The starting design was a nanobody modeled against a mostly helical patch of a bacterial ATPase, with all three CDR loops touching it. The outcomes below are predictions drawn from computed structures of the complex, and nothing was measured.

Target: MSHVIALMEKEAGLGYRLAGVDVRETPTPGEMGRQAMSLSRDPGVRLVILDEEIFRGLPEALQRTLEESRSPLYVPVPSLPLRKGAPRPEEYVARLIRRAVGYQIRIRR

Starting nanobody: EVQLVESGGGLVQAGESLRLSCAASGSDSFILEMGWYRQPPGKQREGVAAISFDDTTDYAESVKGRFAISKANAKNTVYLQMNSLRPEDTAVYYCKVWKLRADYWGQGTQVTVSS

Predicted complex (target, then binder):
């Protein structure tokens, strides 16, 4: 999905890749911030999924800046469930995208 | 809106040093990267050095080992220390600030290095 990018470390990204999401490996907050900046300038990107643990390592001012963005929408998410009978990766990603798009529509209205 | 105030340019002899400064003001949004570009006479603008919010730096090959970029976060100011200057470093030097959705450029400061 060229309109959806995931920023997370290698292992966390496997489920997203299997679901057809483009994953850019961002093992550190510094790399995540740089990728988030690059993606903000790509008009084809609608949604950026961020590994929450890495996202929380960003400077707080940057966290707020990303949370306020509307295009693209930045959505911090927990790592894919390690402790649950997880749904198939493509199902999890589809639900996540649907929620993010629905959430954005309501907040913008 | 970001306002960029550049200083430190001038005329120097080859082998000497200059330090450029650029102070950014006028916006409360986060600055992701600050840097320097230059335009030599008759040539296209080219990147010189950049420093990211996490202090990662990048340099053009032609200036590595001679130029050093740094910043003072409390002042939203980026510096370029230019050592061992050569006539080919002669250019208009531009400050650039990169925010999430927009770039801002300074008006430029002339650096001239004579033989």
């Amino acid at each position: 999905m060229s309109h959806v990018i995931a920023l997370m470390e290698k292992e966390a990204g496997l489920g997203y890749r299997l679901a057809g999401v483009d994953v850019r490996e961002t093992p550190t907050p510094g790399e995540m911030g740089r990728q988030a900046m690059s993606l903000s300038r790509d008009p084809g990107v609608r949604l950026v999924i961020l590994d929450e643990e890495i996202f929380r390592g960003l400077p707080e001012a940057l966290q707020r800046t990303l949370e306020e963005s509307r295009s693209p929408l930045y959505v911090p998410v927990p790592s894919l469930p390690l402790r649950k009978g997880a749904p198939r990766p493509e199902e999890y990603v589809a639900r996540l995208i649907r929620r993010a798009v629905g959430y954005q529509i309501r907040i913008r209205r | 809106e970001v306002q960029l105030v550049e200083s430190g340019g001038g005329l120097v002899q080859a082998g000497e040093s200059l330090r450029l400064s650029c102070a950014a003001s006028g916006s409360d949004s986060f600055i992701l990267e600050m840097g320097w570009y230059r335009q030599p006479p008759g040539k296209q603008r080219e990147g010189v050095a950049a420093i990211s919010f996490d202090d990662t730096t990048d340099y053009a090959e032609s200036v590595k080992g001679r130029f050093a970029i740094s910043k003072a976060n409390a002042k939203n100011t980026v510096y370029l220390q230019m050592n061992s200057l050569r006539p080919e470093d002669t250019a208009v030097y531009y400050c650039k600030v990169w925010k999430l959705r927009a770039d801002y450029w300074g008006q430029g400061t002339q650096v001239t290095v004579s033989s």

Numbering runs sequentially along each chain, not by an antibody scheme. Binder Phe30 and Leu32 (CDR1) and Phe53 (CDR2) gathered around target Leu62. CDR2 also reached target Arg34, while CDR3 lay against target Ser40 and Arg41. Every mutation was in the nanobody, and each mutant was compared with its parent, the best design up to then.

The first mutant carried Leu100→Gly and Asp103→Phe in CDR3. Leu100 had packed against target Ser40, Thr65 and Leu66 and made backbone hydrogen bonds to Ser40 and Arg41, while Asp103 formed a salt bridge with that arginine. The mutant ranked worse and had no reliable pose. Losing the leucine's packing, the charge pair or both could explain this.

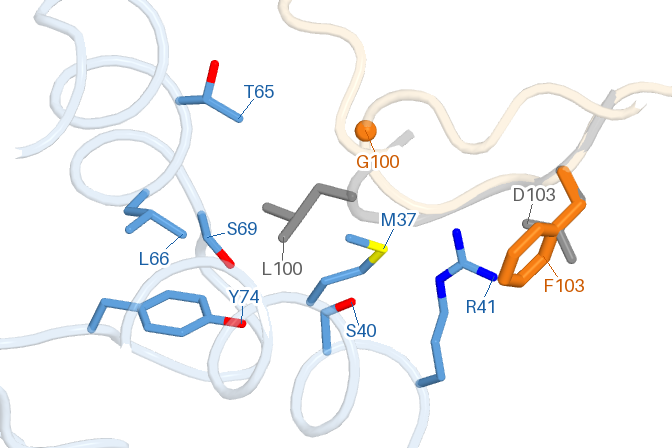
Leu100→Gly and Asp103→Phe overlaid on the parent's pose near target Arg41, Thr65 and Leu66, with old side chains gray, new ones orange and target residues blue. Here and below, any dashes link polar atoms that lie close in one sampled model; only those that persist from model to model count as bonds in the text.

Leu32→Val and Glu33→Tyr changed CDR1, where the leucine rested on target Met37 and Leu62 and the glutamate only grazed Met37. The predicted effect was neutral, so the parent stayed. The model was too uncertain to say what either new residue touched.

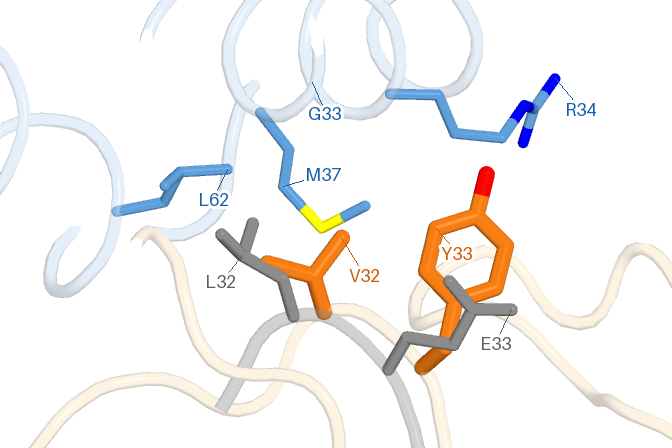
Leu32→Val and Glu33→Tyr near target Met37 and Leu62.

Leu32→Gly removed that same leucine's side chain, and Leu100→Met replaced the one lying on target Thr65 and Leu66. This mutant also ranked level with the parent, without a dependable pose. Methionine may be a passable stand-in for leucine, but the pair did not separate the two effects.

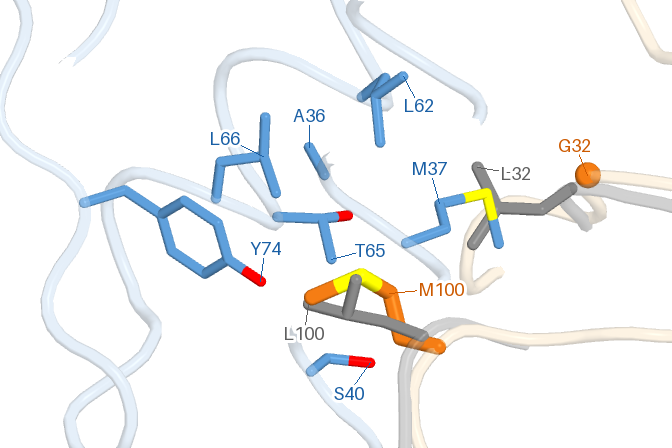
Leu32→Gly and Leu100→Met near target Met37, Leu62, Thr65 and Leu66.

Asp55→Gly altered a CDR2 residue with no consistent target contact. The mutant was far superior by the score and became the parent. Gly55 made no steady contact either, though binder Arg101 gained a hydrogen bond to the backbone of target Ser40. That hardly explains so large a gain. Glycine may have let the CDR2 turn adopt backbone angles that aspartate disfavors.

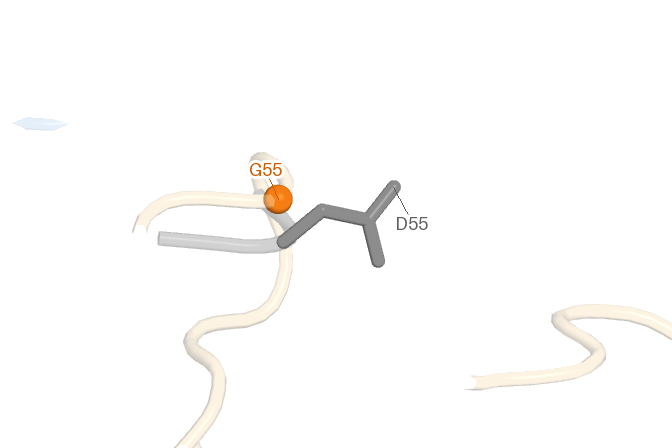
Asp55→Gly, with no target residue close enough to draw.

Next came Ser52→Glu with Asp54→Tyr in CDR2. Ser52 had only brushed target Arg34, whereas Asp54 formed a salt bridge with it and packed against target Gly30. The predicted effect was strongly negative, and no pose could be trusted. A buried glutamate or a bulky tyrosine may have fitted poorly here.

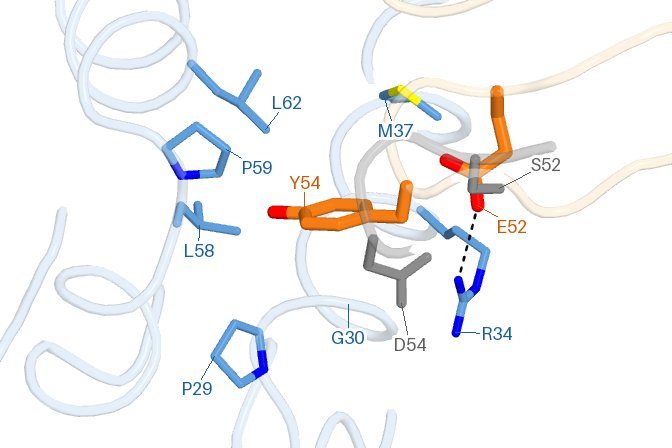
Ser52→Glu and Asp54→Tyr near target Gly30, Arg34 and Met37.

Leu32→Glu was paired with Phe53→Tyr. The leucine sat on target Met37 and Leu62, and the phenylalanine spanned target Gly30, Gly33, Leu58, Pro59 and Leu62. This mutant ranked far worse, with its placement unresolved. Both mutations brought polar groups to a greasy surface, probably costing hydration without supplying a partner.

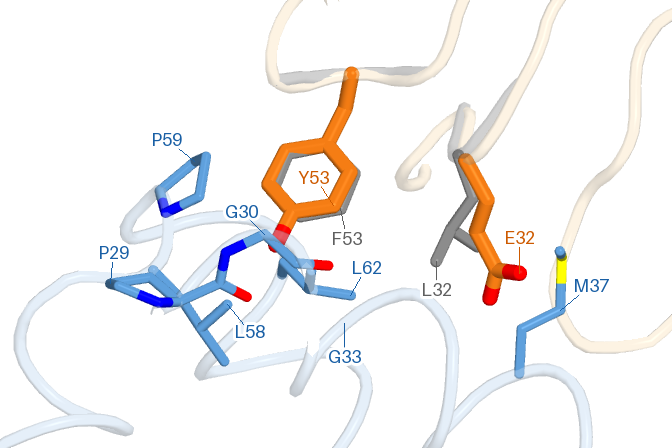
Leu32→Glu and Phe53→Tyr overlaid on the parent's pose near target Met37, Pro59 and Leu62.

Ser52→Trp replaced the serine at the edge of target Arg34, and Lys99→Glu changed a CDR3 residue whose backbone hydrogen-bonded to target Arg41. The mutant was superior by the score, and both mutations were carried forward. Trp52 packed against target Gly33, Arg34 and Met37 and hydrogen-bonded to the Gly30 backbone, while Glu99 kept its backbone bond. Binder Phe53 and Asp54 lost their packing on target Gly30, and Asp54 lost its salt bridge. The indole probably covered surface that serine could not reach, although a negative charge near the target's arginines may also have helped.

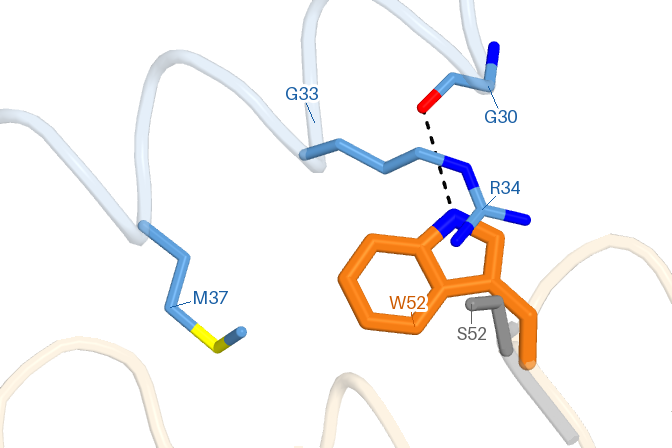
Ser52→Trp beside target Gly30, Gly33, Arg34 and Met37.

In the following mutant, Phe30→Trp enlarged the ring lying on target Pro59, Ala61 and Leu62, and Asp54→Ile replaced a residue now only skimming target Gly30. It was far inferior by the score and gave no credible pose. The indole may have been too large, or isoleucine unsuitable in the CDR2 turn.

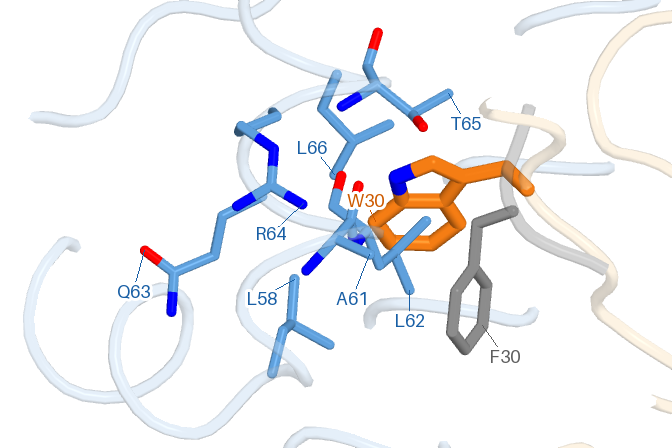
Phe30→Trp overlaid on the parent's pose near target Ala61, Leu62 and Thr65.

Phe30→Ile and Leu32→Lys changed both CDR1 residues touching target Leu62, the first also contacting Pro59 and Ala61 and the second Met37. The predicted effect was sharply negative, with no settled pose. Isoleucine lacks the flat ring, and lysine likely put a charge against nonpolar side chains.

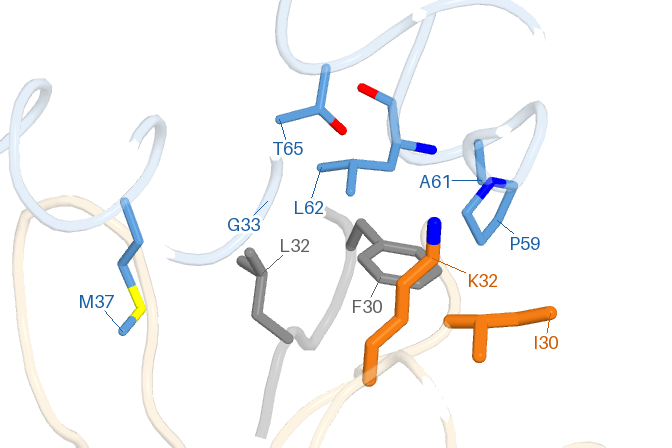
Phe30→Ile and Leu32→Lys overlaid on the parent's pose near target Met37, Pro59 and Leu62.

Phe30→Asp and Phe53→Arg substituted the two rings that shared target Pro59 and Leu62. The mutant ranked much worse and could not be placed reliably. Charged groups were presumably poor cover for this hydrophobic patch.

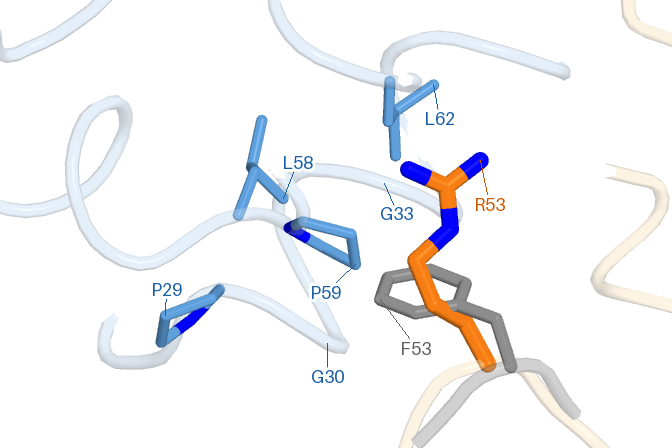
Phe53→Arg overlaid on the parent's pose near target Leu58, Pro59 and Leu62.

Phe30→Asp was also combined with Trp52→Gln, removing the ring on target Pro59, Ala61 and Leu62 and the indole on target Gly33, Arg34 and Met37. Again the result was far inferior by the score, and the pose was uncertain. Lost aromatic packing was a plausible cause. All four mutants that changed Phe30 had fared badly, though each carried a second mutation.

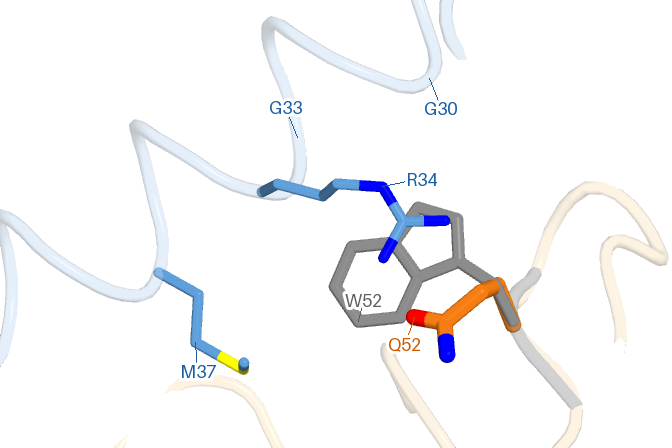
Trp52→Gln overlaid on the parent's pose near target Gly33, Arg34 and Met37.

Glu33→Tyr returned alongside Glu99→Tyr. Glu33 made only glancing contact with target Met37, and Glu99 held its backbone bond to target Arg41. This mutant ranked far worse, with no clear pose, and the old contacts did not explain why. Tyr33 had appeared in a neutral mutant, which cast some suspicion on Tyr99 or the loss of two negative charges, but the parent had changed since then.

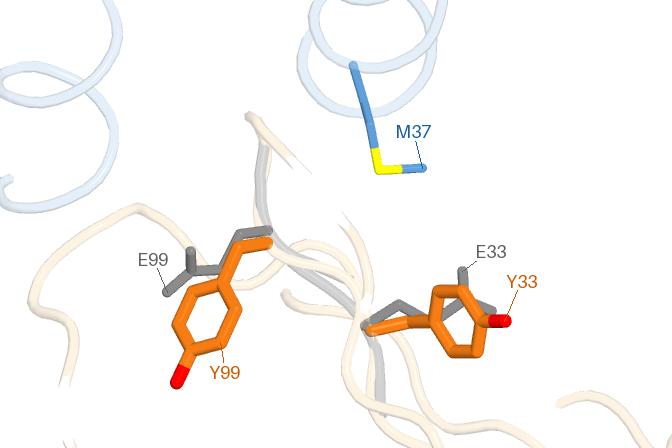
Glu33→Tyr and Glu99→Tyr overlaid on the parent's pose near target Met37.

Thr56→Tyr changed a CDR2 residue by then just touching target Arg34, and Ala102→Gly a CDR3 residue with a backbone hydrogen bond to target Arg41. The predicted effect was negligible, so neither was kept. The pose shifted, Tyr56 packed on Arg34, and Gly102 had no lasting contact. Binder Phe53 and Asp54 returned to target Gly30, and the Asp54 salt bridge re-formed. However, binder Phe30 left target Leu62, and Trp52 lost target Gly30 and Gly33. Gains and losses apparently canceled.

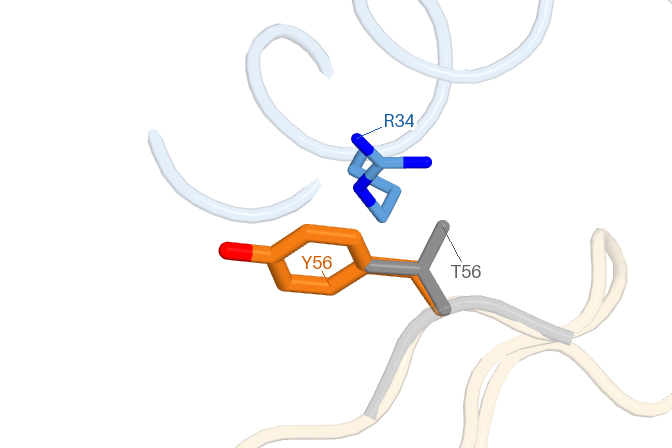
Thr56→Tyr beside target Arg34, with the parent overlaid on the new pose.

Thr56→Val replaced the same lightly engaged threonine, together with Trp98→Gly, which removed a CDR3 ring packed on target Met37. The mutant ranked better and became the parent. Val56 packed against target Arg34, while Gly98 only grazed target Met37 and Arg41. Binder Leu32 gained target Gly33, and Phe53 and Asp54 regained target Gly30, although Trp52 lost its Gly30 hydrogen bond and Gly33 packing. Valine may have suited the arginine's aliphatic stem, or removing the ring may have let the loops settle closer.

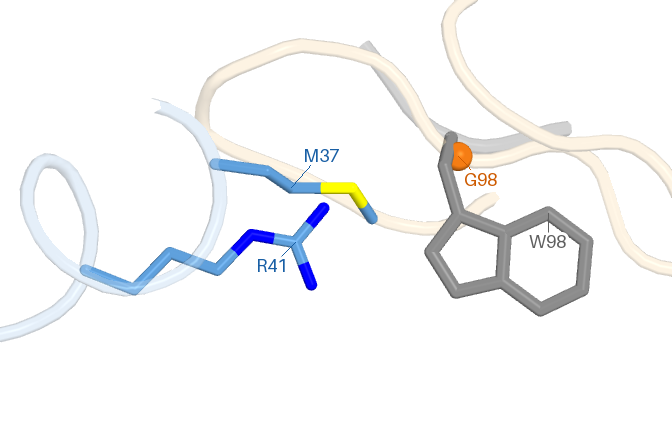
Trp98→Gly near target Met37 and Arg41.

Phe53→Leu alone tested the ring covering target Gly30, Gly33, Leu58, Pro59 and Leu62. The predicted effect was strongly negative. Leu53 only skimmed Gly30, Gly33 and Leu62, while binder Phe30 lost target Ala61 and Val56 lost target Arg34. Hydrophobicity was evidently not enough. The glycines leave a shallow surface on the helix that a broad, flat ring probably fills better.

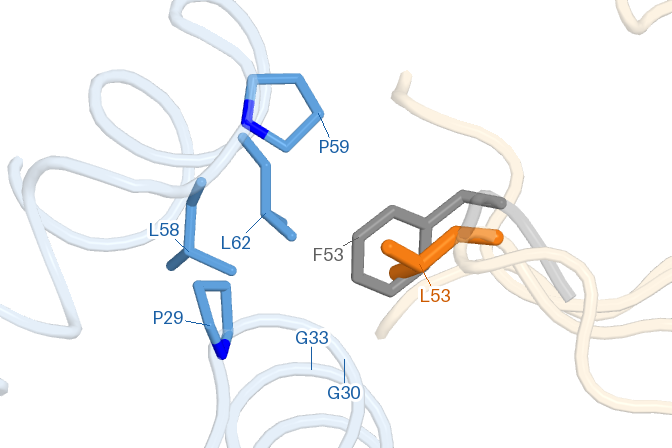
Phe53→Leu near target Gly30, Gly33, Leu58, Pro59 and Leu62.

Ala102→Arg changed the residue whose backbone bonded to target Arg41. It was neither superior nor inferior by the score, and the parent was retained. Arg102 kept the bond, suggesting that the main chain did the work here.

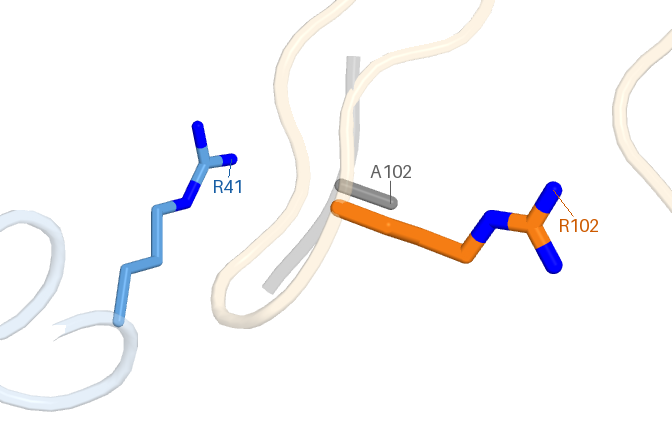
Ala102→Arg beside target Arg41.

Arg101→His replaced a CDR3 residue that hydrogen-bonded to target Ser69 and to the backbones of target Ser40 and Ser71. The mutant ranked about the same and was not adopted. His101 touched that region only lightly, but binder Leu100 gained a backbone hydrogen bond to target Ser40 and packing on target Tyr74, which may have compensated.

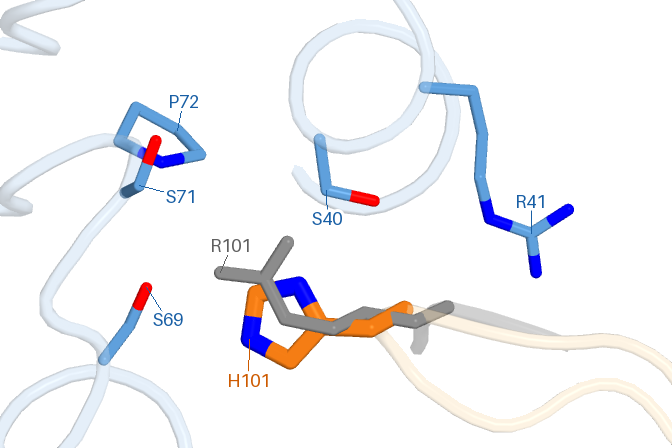
Arg101→His near target Ser40, Ser69, Ser71 and Pro72.

The best design overall carried Ser52→Trp, Asp55→Gly, Thr56→Val, Trp98→Gly and Lys99→Glu. It ranked far better than the start, and its predicted interface was confident, with binder Asp54 again forming a salt bridge to target Arg34.

Final nanobody: EVQLVESGGGLVQAGESLRLSCAASGSDSFILEMGWYRQPPGKQREGVAAIWFDGVTDYAESVKGRFAISKANAKNTVYLQMNSLRPEDTAVYYCKVGELRADYWGQGTQVTVSS

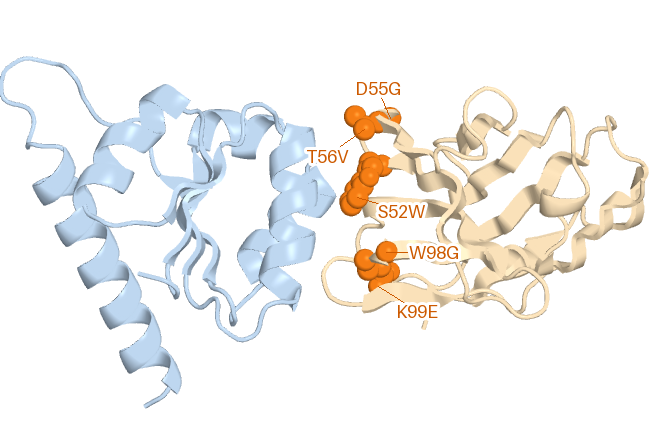
The whole final complex, with the target pale blue, the binder pale orange and side chains that differ from the start shown as orange spheres.

The predictions favored a nonpolar core of binder Phe30, Leu32 and Phe53 around target Leu62, with the clearest evidence for phenylalanine at 53. Beside it they favored Trp52 on target Arg34 and Met37 and Val56 on Arg34, though both arrived with other mutations. Gly55 gave a large predicted gain by itself, without steady contact with the target.

In CDR3, the favored design kept Leu100 on target Ala36, Ser40, Thr65 and Leu66, and held target Arg41 through backbone bonds from positions 99, 100 and 102 and a salt bridge from Asp103. Positions 101 and 102 tolerated other side chains, and the ring at 98 was dispensable alongside Val56. The predictions argued against shrinking Phe53 and, on the evidence of paired mutations, against replacing Phe30, putting charges on the hydrophobic patch or exchanging Asp54 for a hydrophobic residue.